The target is the DNA-binding protein HRm from Methylobacteriaceae.

Target sequence: MTLVELELVLADRLGLDAQETSRVVRGALALVAERLATGEDVKLQGFGRFSASERPARRRKDPRDGRDLDVPARRAAVFRPSRLLRERLNKPEGR

Starting nanobody, numbered sequentially along the chain: QVQLVESGGGLVQPGRSLRLSCAASGYTVSTNPMAWYRQAPGKQRELVASILRNGSTLYADSVKGRFTISRDNGKNTVYLQMNSLKPEDTAVYYCNVFMKDYWGQGTQVTVSS

Predicted structure:
């Protein structure tokens, strides 16, 4: 399911305008991204928590030729599902 | 049981227009979300335009302002009006119920100088 497909399913289910629904969904995702970029977690009760995890700079060897590789410090987005979401993933379809 | 028959494709010059038709049977276009998709050679099928039950529409950015989806409930038919056609619009075009796996043969659109 792509972002556009999600927006269309949501707009159709709720009887909403498709373009307004698209703006709302993308606005919500942009807010999540903005909070993560400032180091803030986003906890969506019943769904999960988004956070930014830091990866320190490091040097490693290429195993093929022994060349030094510099891996810069970076941040990665991490999603931790809620207990409720994990339970839903393990239920039979259509319950 | 559901049949969707696309037509109206062809070979046209850049800047020209085409109108695609999708005749539906075993399925009611007025009470279901309908969409047009396209697949170019070597690419995955992509959503081009959609019309929801409430009549609202959404378009891919690449076709916005040039393509218009509409429906005629009396004929149980969905249309795609394609204006200002470009070579990158070359693809097989499919209509479908949004998010369903009912794929017909499609209709070929070729835009070439």
């Amino acid at each position: 399911m792509t972002l556009v497909e999600l927006e269309l399913v949501l707009a159709d289910r709720l009887g909403l305008d498709a373009q307004e629904t698209s703006r709302v969904v993308r606005g919500a995702l942009a807010l999540v991204a903005e909070r993560l970029a400032t180091g803030e977690d986003v906890k969506l009760q019943g769904f999960g928590r988004f956070s930014a995890s830091e990866r320190p700079a490091r040097r490693r060897k290429d195993p093929r030729d022994g060349r030094d590789l510099d891996v810069p410090a970076r941040r990665a987005a991490v999603f931790r599902p809620s207990r409720l979401l994990r339970e839903r993933l393990n239920k039979p379809e259509g319950r | 049981q559901v049949q969707l028959v696309e037509s109206g494709g062809g070979l046209v010059q850049p800047g020209r227009s085409l109108r695609l038709s999708c005749a539906a049977s075993g399925y009611t276009v007025s009470t279901n979300p309908m969409a047009w998709y396209r697949q170019a050679p070597g690419k995955q099928r992509e959503l081009v335009a959609s019309i929801l039950r409430n009549g609202s529409t959404l378009y891919a950015d690449s076709v916005k302002g040039r393509f218009t989806i509409s429906r005629d409930n009396g004929k149980n038919t969905v249309y795609l009006q394609m204006n200002s056609l470009k070579p990158e619009d070359t693809a097989v075009y499919y209509c479908n119920v949004f998010m369903k796996d009912y794929w017909g043969q499609g209709t070929q659109v070729t835009v070439s100088s």

All structures and effects on binding are computed predictions, not measurements.

## Candidate 1: position 57

The binder receives valine in place of Thr57, a CDR2 residue that only grazes target Ala18 and Gln19. The predicted result is essentially unchanged binding, and the starting design remains the current lead. Valine brushes the same residues, which suggests that the threonine hydroxyl contributes little.

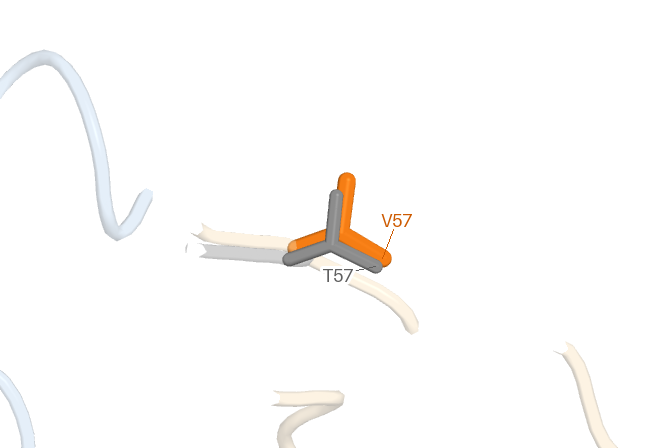
Valine in place of Thr57, with no target residue near enough to draw; close-ups show old side chains in gray, new ones in orange and target residues in blue. Throughout, dashed lines are the polar contacts of just the one model drawn; some don't hold up in repeat predictions, and the text doesn't count them.

## Candidate 2: position 52

Threonine goes in place of Leu52, which packs from CDR2 against target Leu8, Ala11, Asp12 and Ala18. With this edit present, the binder's hold is expected to loosen, and the edit is dropped. No reliable pose emerges. A shorter, more polar side chain probably covers this largely nonpolar patch less well.

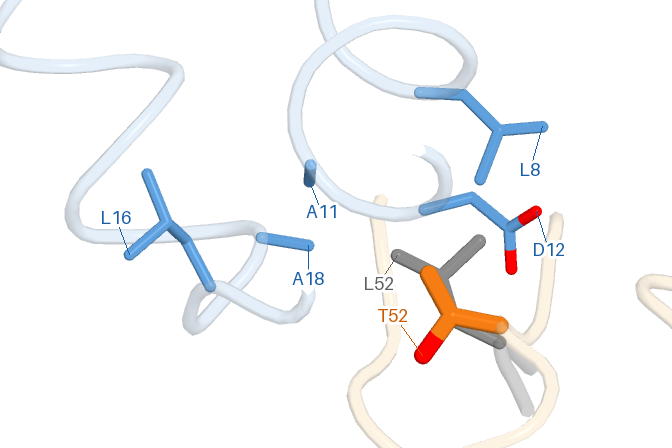
Threonine in place of Leu52, with target Leu8, Ala11, Asp12, Leu16 and Ala18.

## Candidate 3: position 54

The edit is tryptophan in place of Asn54, a CDR2 residue that hydrogen-bonds to the target backbone at loop residues Gly15 and Leu16. With tryptophan, the modelled binder holds the target far less firmly, so asparagine stays. The model cannot place the variant with confidence. A bulky indole is unlikely to reproduce the bonding geometry of a small amide.

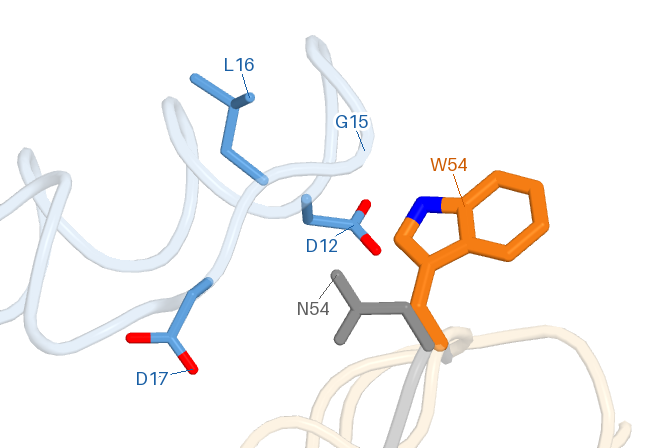
Tryptophan in place of Asn54, with target Asp12, Gly15, Leu16 and Asp17.

## Candidate 4: position 54

Here phenylalanine goes in place of Asn54, the binder's link to the backbone of target Gly15 and Leu16. Carrying it, the binder is predicted to bind far worse than the current lead, and it is set aside. The pose is again uncertain. Both aromatic results suggest that this loop needs a compact polar partner.

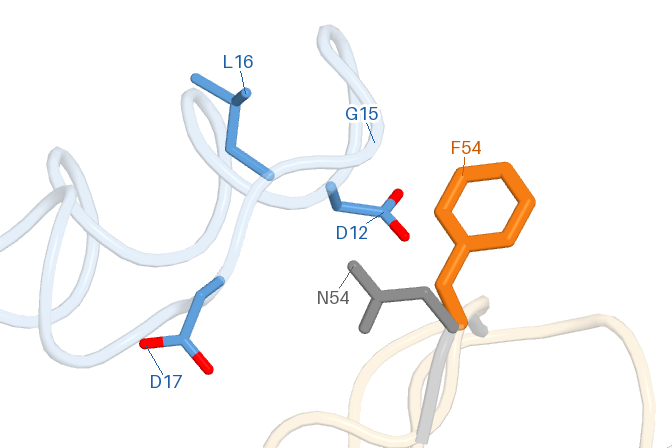
Phenylalanine in place of Asn54, laid onto the earlier design's pose, with target Asp12, Gly15, Leu16 and Asp17.

## Candidate 5: position 52

The binder takes lysine in place of Leu52, which rests on target Leu8, Ala11, Asp12 and Ala18. By the model's reckoning, this variant is a much weaker binder than the current lead, and leucine is retained. No dependable pose is found. Although Asp12 is acidic, the cost of partly burying a charge among nonpolar groups may outweigh any attraction.

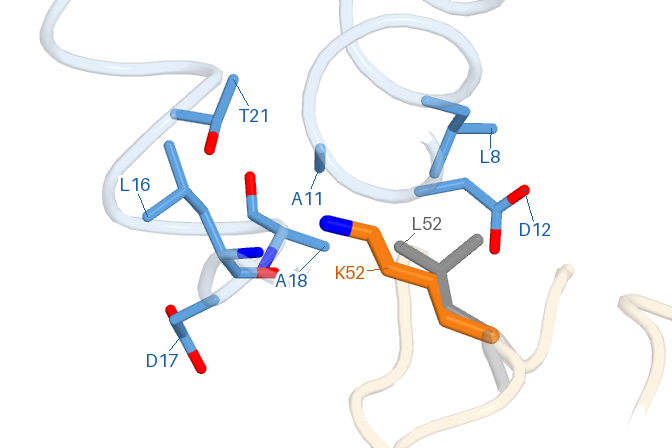
Lysine in place of Leu52, laid onto the earlier design's pose, with target Leu8, Ala11, Asp12, Leu16, Asp17, Ala18 and Thr21.

## Candidate 6: position 50

The edit is valine in place of Ser50, a CDR2 residue lying against Leu8 on a target helix. The prediction is improved binding, and this candidate becomes the current lead. Valine also packs against Leu8, while binder Leu52 gives up its contact there. A small hydrophobic side chain probably suits the target leucine better than a hydroxyl does.

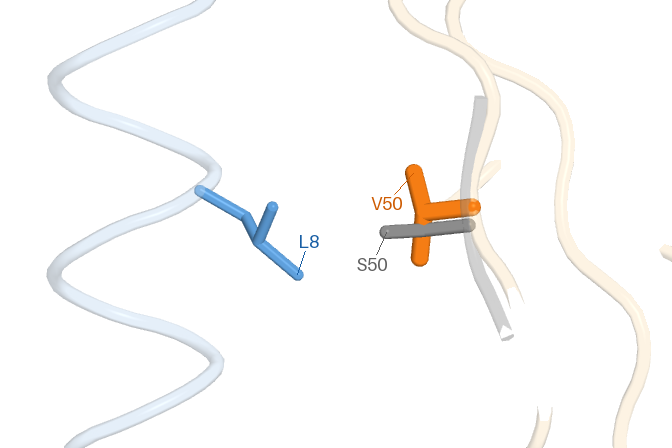
Valine in place of Ser50, with target Leu8.

## Candidate 7: position 57

Valine in place of Thr57, which lightly touches target Ala18 and Gln19, is now tested alongside Val50. The binder's predicted grip stays about the same, and the edit is not adopted. Valine skims only Ala18, consistent with a side chain peripheral to the interface.

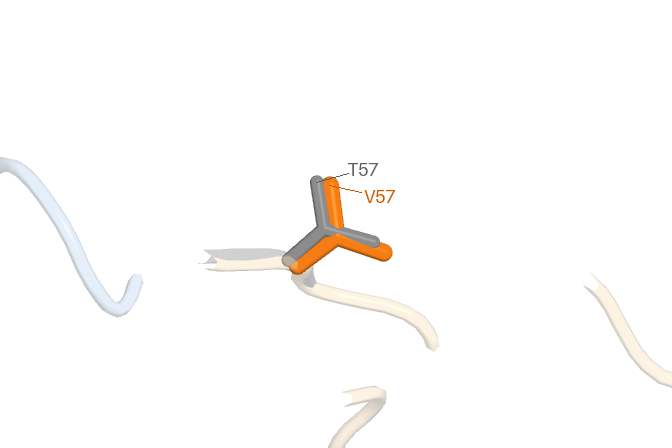
Valine in place of Thr57, with no target residue close enough to draw.

## Candidate 8: positions 50, 53 and 56

This candidate combines alanine in place of Val50, leucine in place of Arg53 and proline in place of Ser56, all in CDR2. Val50 contacts target Leu8, and Arg53 engages target Asp12 through a salt bridge, packing and backbone hydrogen bonds. Ser56 lies against target Asp17 and hydrogen-bonds to it and to the Ala18 backbone.

With these edits, the binder is predicted to hold far less firmly, and none is kept. There is no trustworthy pose. Alanine offers less surface, leucine has no charge and proline cannot donate a hydrogen bond, but their effects cannot be separated.

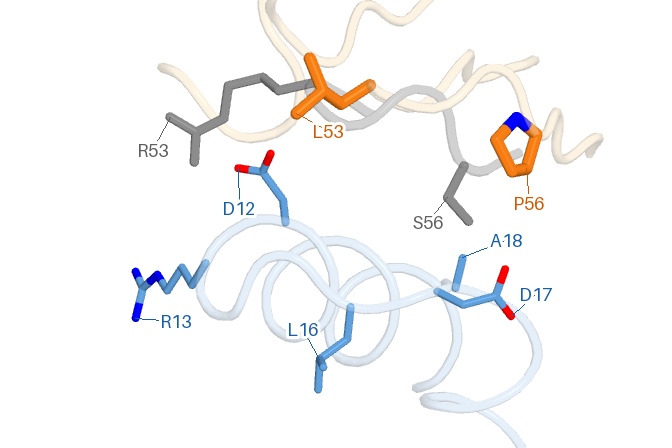
Leucine in place of Arg53 and proline in place of Ser56, with target Asp12, Arg13, Leu16, Asp17 and Ala18.

## Candidate 9: positions 52, 58 and 98

The edits are tryptophan in place of Leu52 and isoleucine in place of Leu58 in CDR2, with tyrosine in place of Phe98 in CDR3. On the target, Leu52 meets Ala11, Asp12 and Ala18, Leu58 meets Leu8, Ala18 and Gln19, and Phe98 meets Glu5 and Leu8.

Carrying all three, the binder is expected to bind far worse than the current lead, which stands. Its placement is unresolved. Crowding by tryptophan is plausible, since position 52 is sensitive to other edits, but the altered branching at 58 or the hydroxyl at 98 could also be responsible.

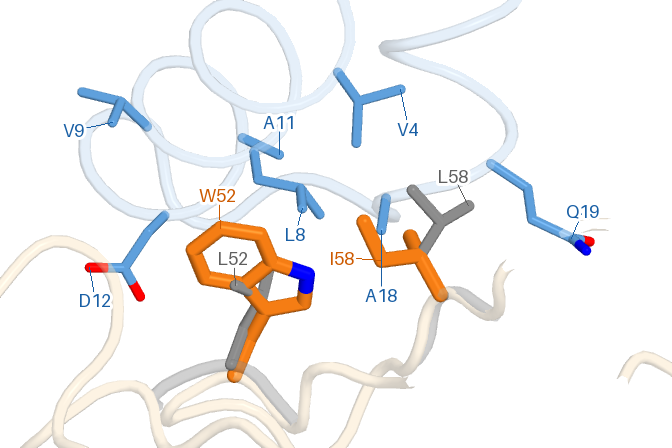
Tryptophan in place of Leu52 and isoleucine in place of Leu58, laid onto the earlier design's pose, with target Val4, Leu8, Val9, Ala11, Asp12, Ala18 and Gln19.

## Candidate 10: position 53

Histidine goes in place of Arg53, the binder's salt-bridge partner for target Asp12. The model rates this variant a weaker binder than the current lead, so arginine stays. Histidine hydrogen-bonds to Asp12 but forms no salt bridge. Binder Asn54 also loses its bond to target Gly15, and Ser56 its bond to target Asp17. Arginine's reach and charge appear to help seat the whole loop.

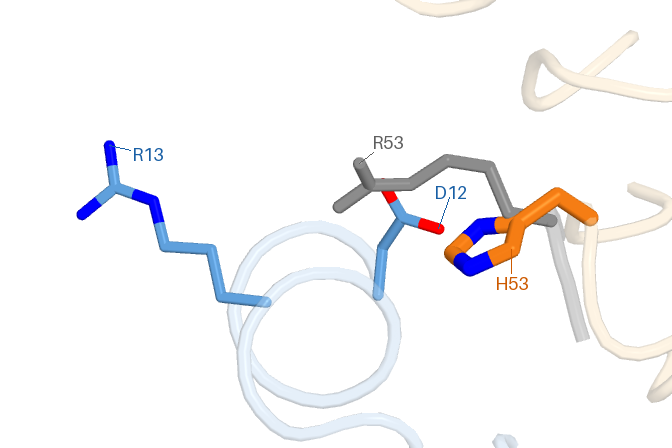
Histidine in place of Arg53, with target Asp12 and Arg13.

## Candidate 11: position 28

The edit is serine in place of Thr28, a CDR1 residue with no persistent target contact. Predicted binding is essentially unaffected, and the current lead is unchanged. Serine makes no lasting contact either, so the missing methyl group probably matters little.

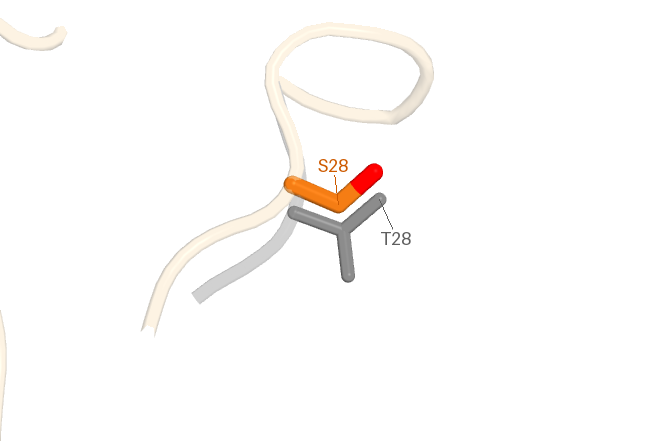
Serine in place of Thr28, with no target residue near enough to draw.

## Candidate 12: positions 29, 33 and 57

The binder receives isoleucine in place of Val29 and alanine in place of Pro33 in CDR1, plus valine in place of Thr57. Val29 has no stable target contact, Pro33 packs against target Asp12, and Thr57 grazes target Ala18 and Gln19.

With these edits present, the hold is predicted to tighten, and all three pass into the current lead. Ile29 makes no regular contact, Ala33 only brushes Asp12 and Val57 only brushes Ala18, so the contacts do not explain the gain. Val57 alone is neutral, which hints at an effect in CDR1, but no single edit can be credited.

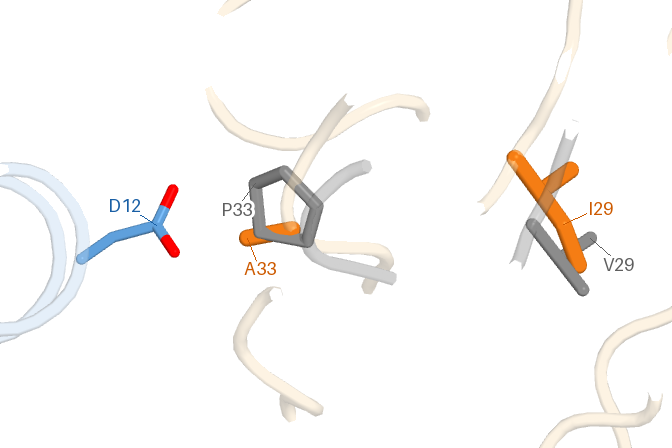
Alanine in place of Pro33 and isoleucine in place of Val29, with target Asp12.

## Candidate 13: position 56

Lysine goes in place of Ser56, which hydrogen-bonds to target Asp17 and the backbone of Ala18. With lysine, the modelled binder holds the target much less firmly, and the edit is discarded. No convincing pose results. Despite the acidic neighbor, a long, charged side chain probably cannot replace serine's close-range bonds.

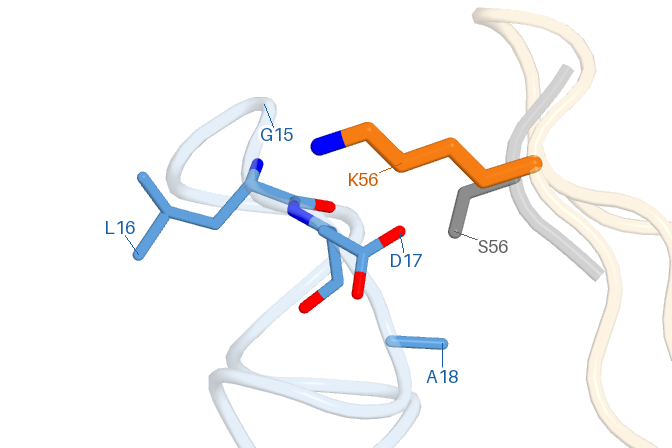
Lysine in place of Ser56, laid onto the earlier design's pose, with target Gly15, Leu16, Asp17 and Ala18.

## Candidate 14: position 33

The edit is serine in place of Ala33, which makes only faint contact with target Asp12. Carrying serine, the binder is predicted to bind worse than the current lead, so alanine is kept.

Ser33 gains a hydrogen bond to Asp12, and binder Phe98 reaches target Val9. However, binder Arg53 loses its packing against Asp12 and the bond from its own backbone to that residue, while Ser56 loses its bond to target Asp17. The new hydroxyl may compete for Asp12 and unsettle more valuable CDR2 contacts.

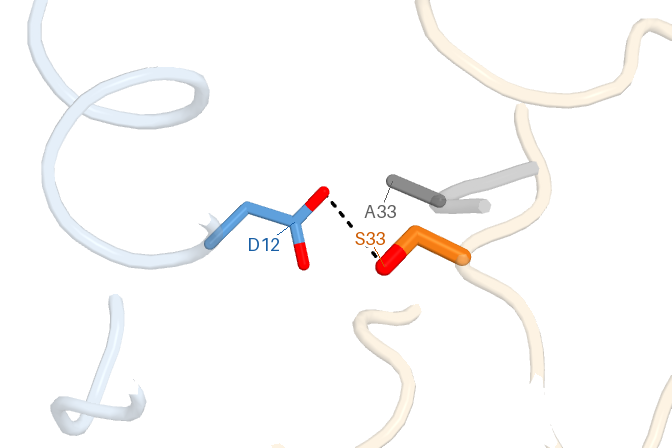
Serine in place of Ala33, with target Asp12.

## Candidate 15: position 50

The binder takes arginine in place of Val50, which sits against target Leu8. By the model's estimate, this variant is a far weaker binder than the current lead, and valine remains. The complex cannot be posed reliably. A site that accepts serine and prefers valine probably has little room for a large, charged group.

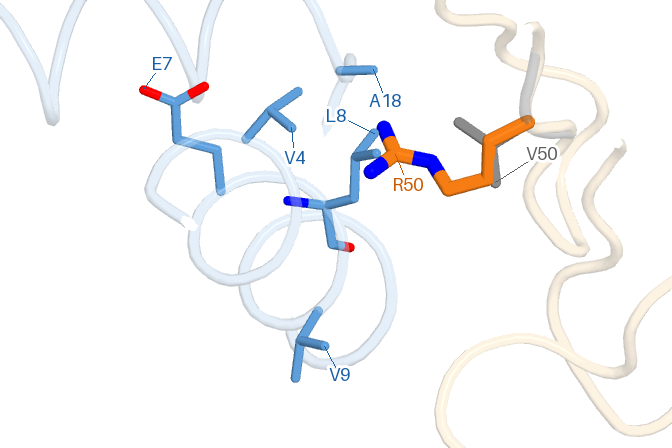
Arginine in place of Val50, laid onto the earlier design's pose, with target Val4, Glu7, Leu8, Val9 and Ala18.

## Candidate 16: position 58

Phenylalanine goes in place of Leu58, which packs against target Leu8, Ala18 and Gln19. The predicted outcome is improved binding, and this candidate becomes the current lead.

The ring lies against target Val4 and Leu8, leaving Ala18 and Gln19. The backbone of binder Val57 gains a hydrogen bond to Gln19, while Leu52 loses contact with Ala18. Broader coverage of the helix's hydrophobic face probably helps, and the new bond may contribute.

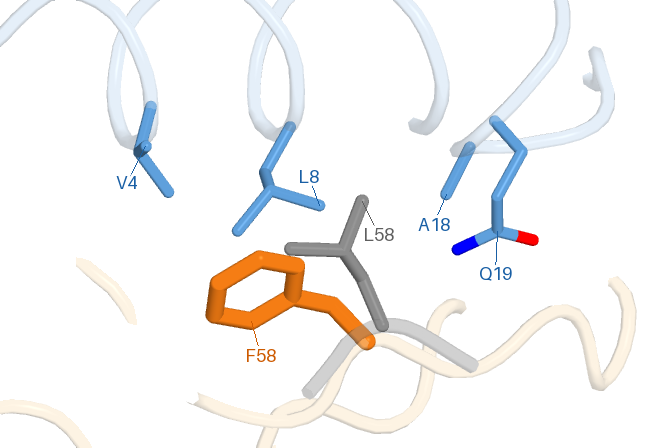
Phenylalanine in place of Leu58, with target Val4, Leu8, Ala18 and Gln19.

## The resulting design and the target's preferences

Candidate 16 is the best overall, carrying Ile29, Ala33, Val50, Val57 and Phe58. It is predicted to bind far better than the starting design, with moderate confidence in the modelled interface.

Final sequence: QVQLVESGGGLVQPGRSLRLSCAASGYTISTNAMAWYRQAPGKQRELVAVILRNGSVFYADSVKGRFTISRDNGKNTVYLQMNSLKPEDTAVYYCNVFMKDYWGQGTQVTVSS

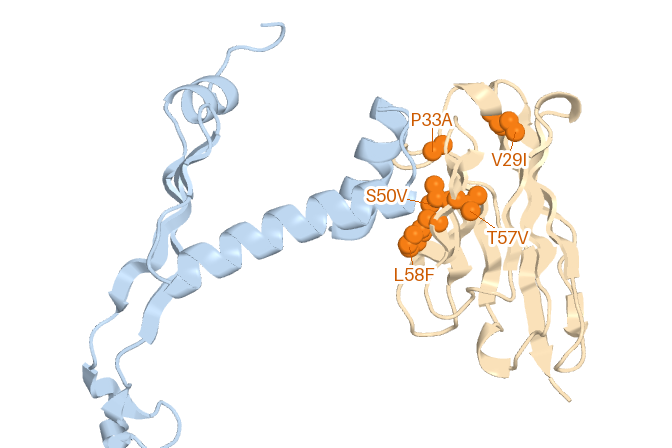
The final complex, with the target pale blue, the binder pale orange and side chains that differ from the start as orange spheres.

The predictions favor an interface led by CDR2, with well-fitted hydrophobic side chains on the target helix: valine at binder position 50 against Leu8, phenylalanine at 58 against Val4 and Leu8, and leucine at 52 against Ala11 and Asp12. Binder Phe98 and Met99 cover target Glu5, Leu8 and Val9, though neither is tested alone.

The favored polar contacts are binder Arg53 paired with target Asp12, Asn54 bonded to the backbone of Gly15 and Leu16, and Ser56 bonded to Asp17 and the Ala18 backbone. Binder positions 28 and 57 tolerate the conservative edits tried.

The predictions disfavor long, positively charged side chains at binder positions 50, 52 and 56, even near acidic target residues. They also argue against threonine at 52, histidine at 53, bulky aromatics at 54 and serine at 33, where an added hydrogen bond comes at the expense of established contacts.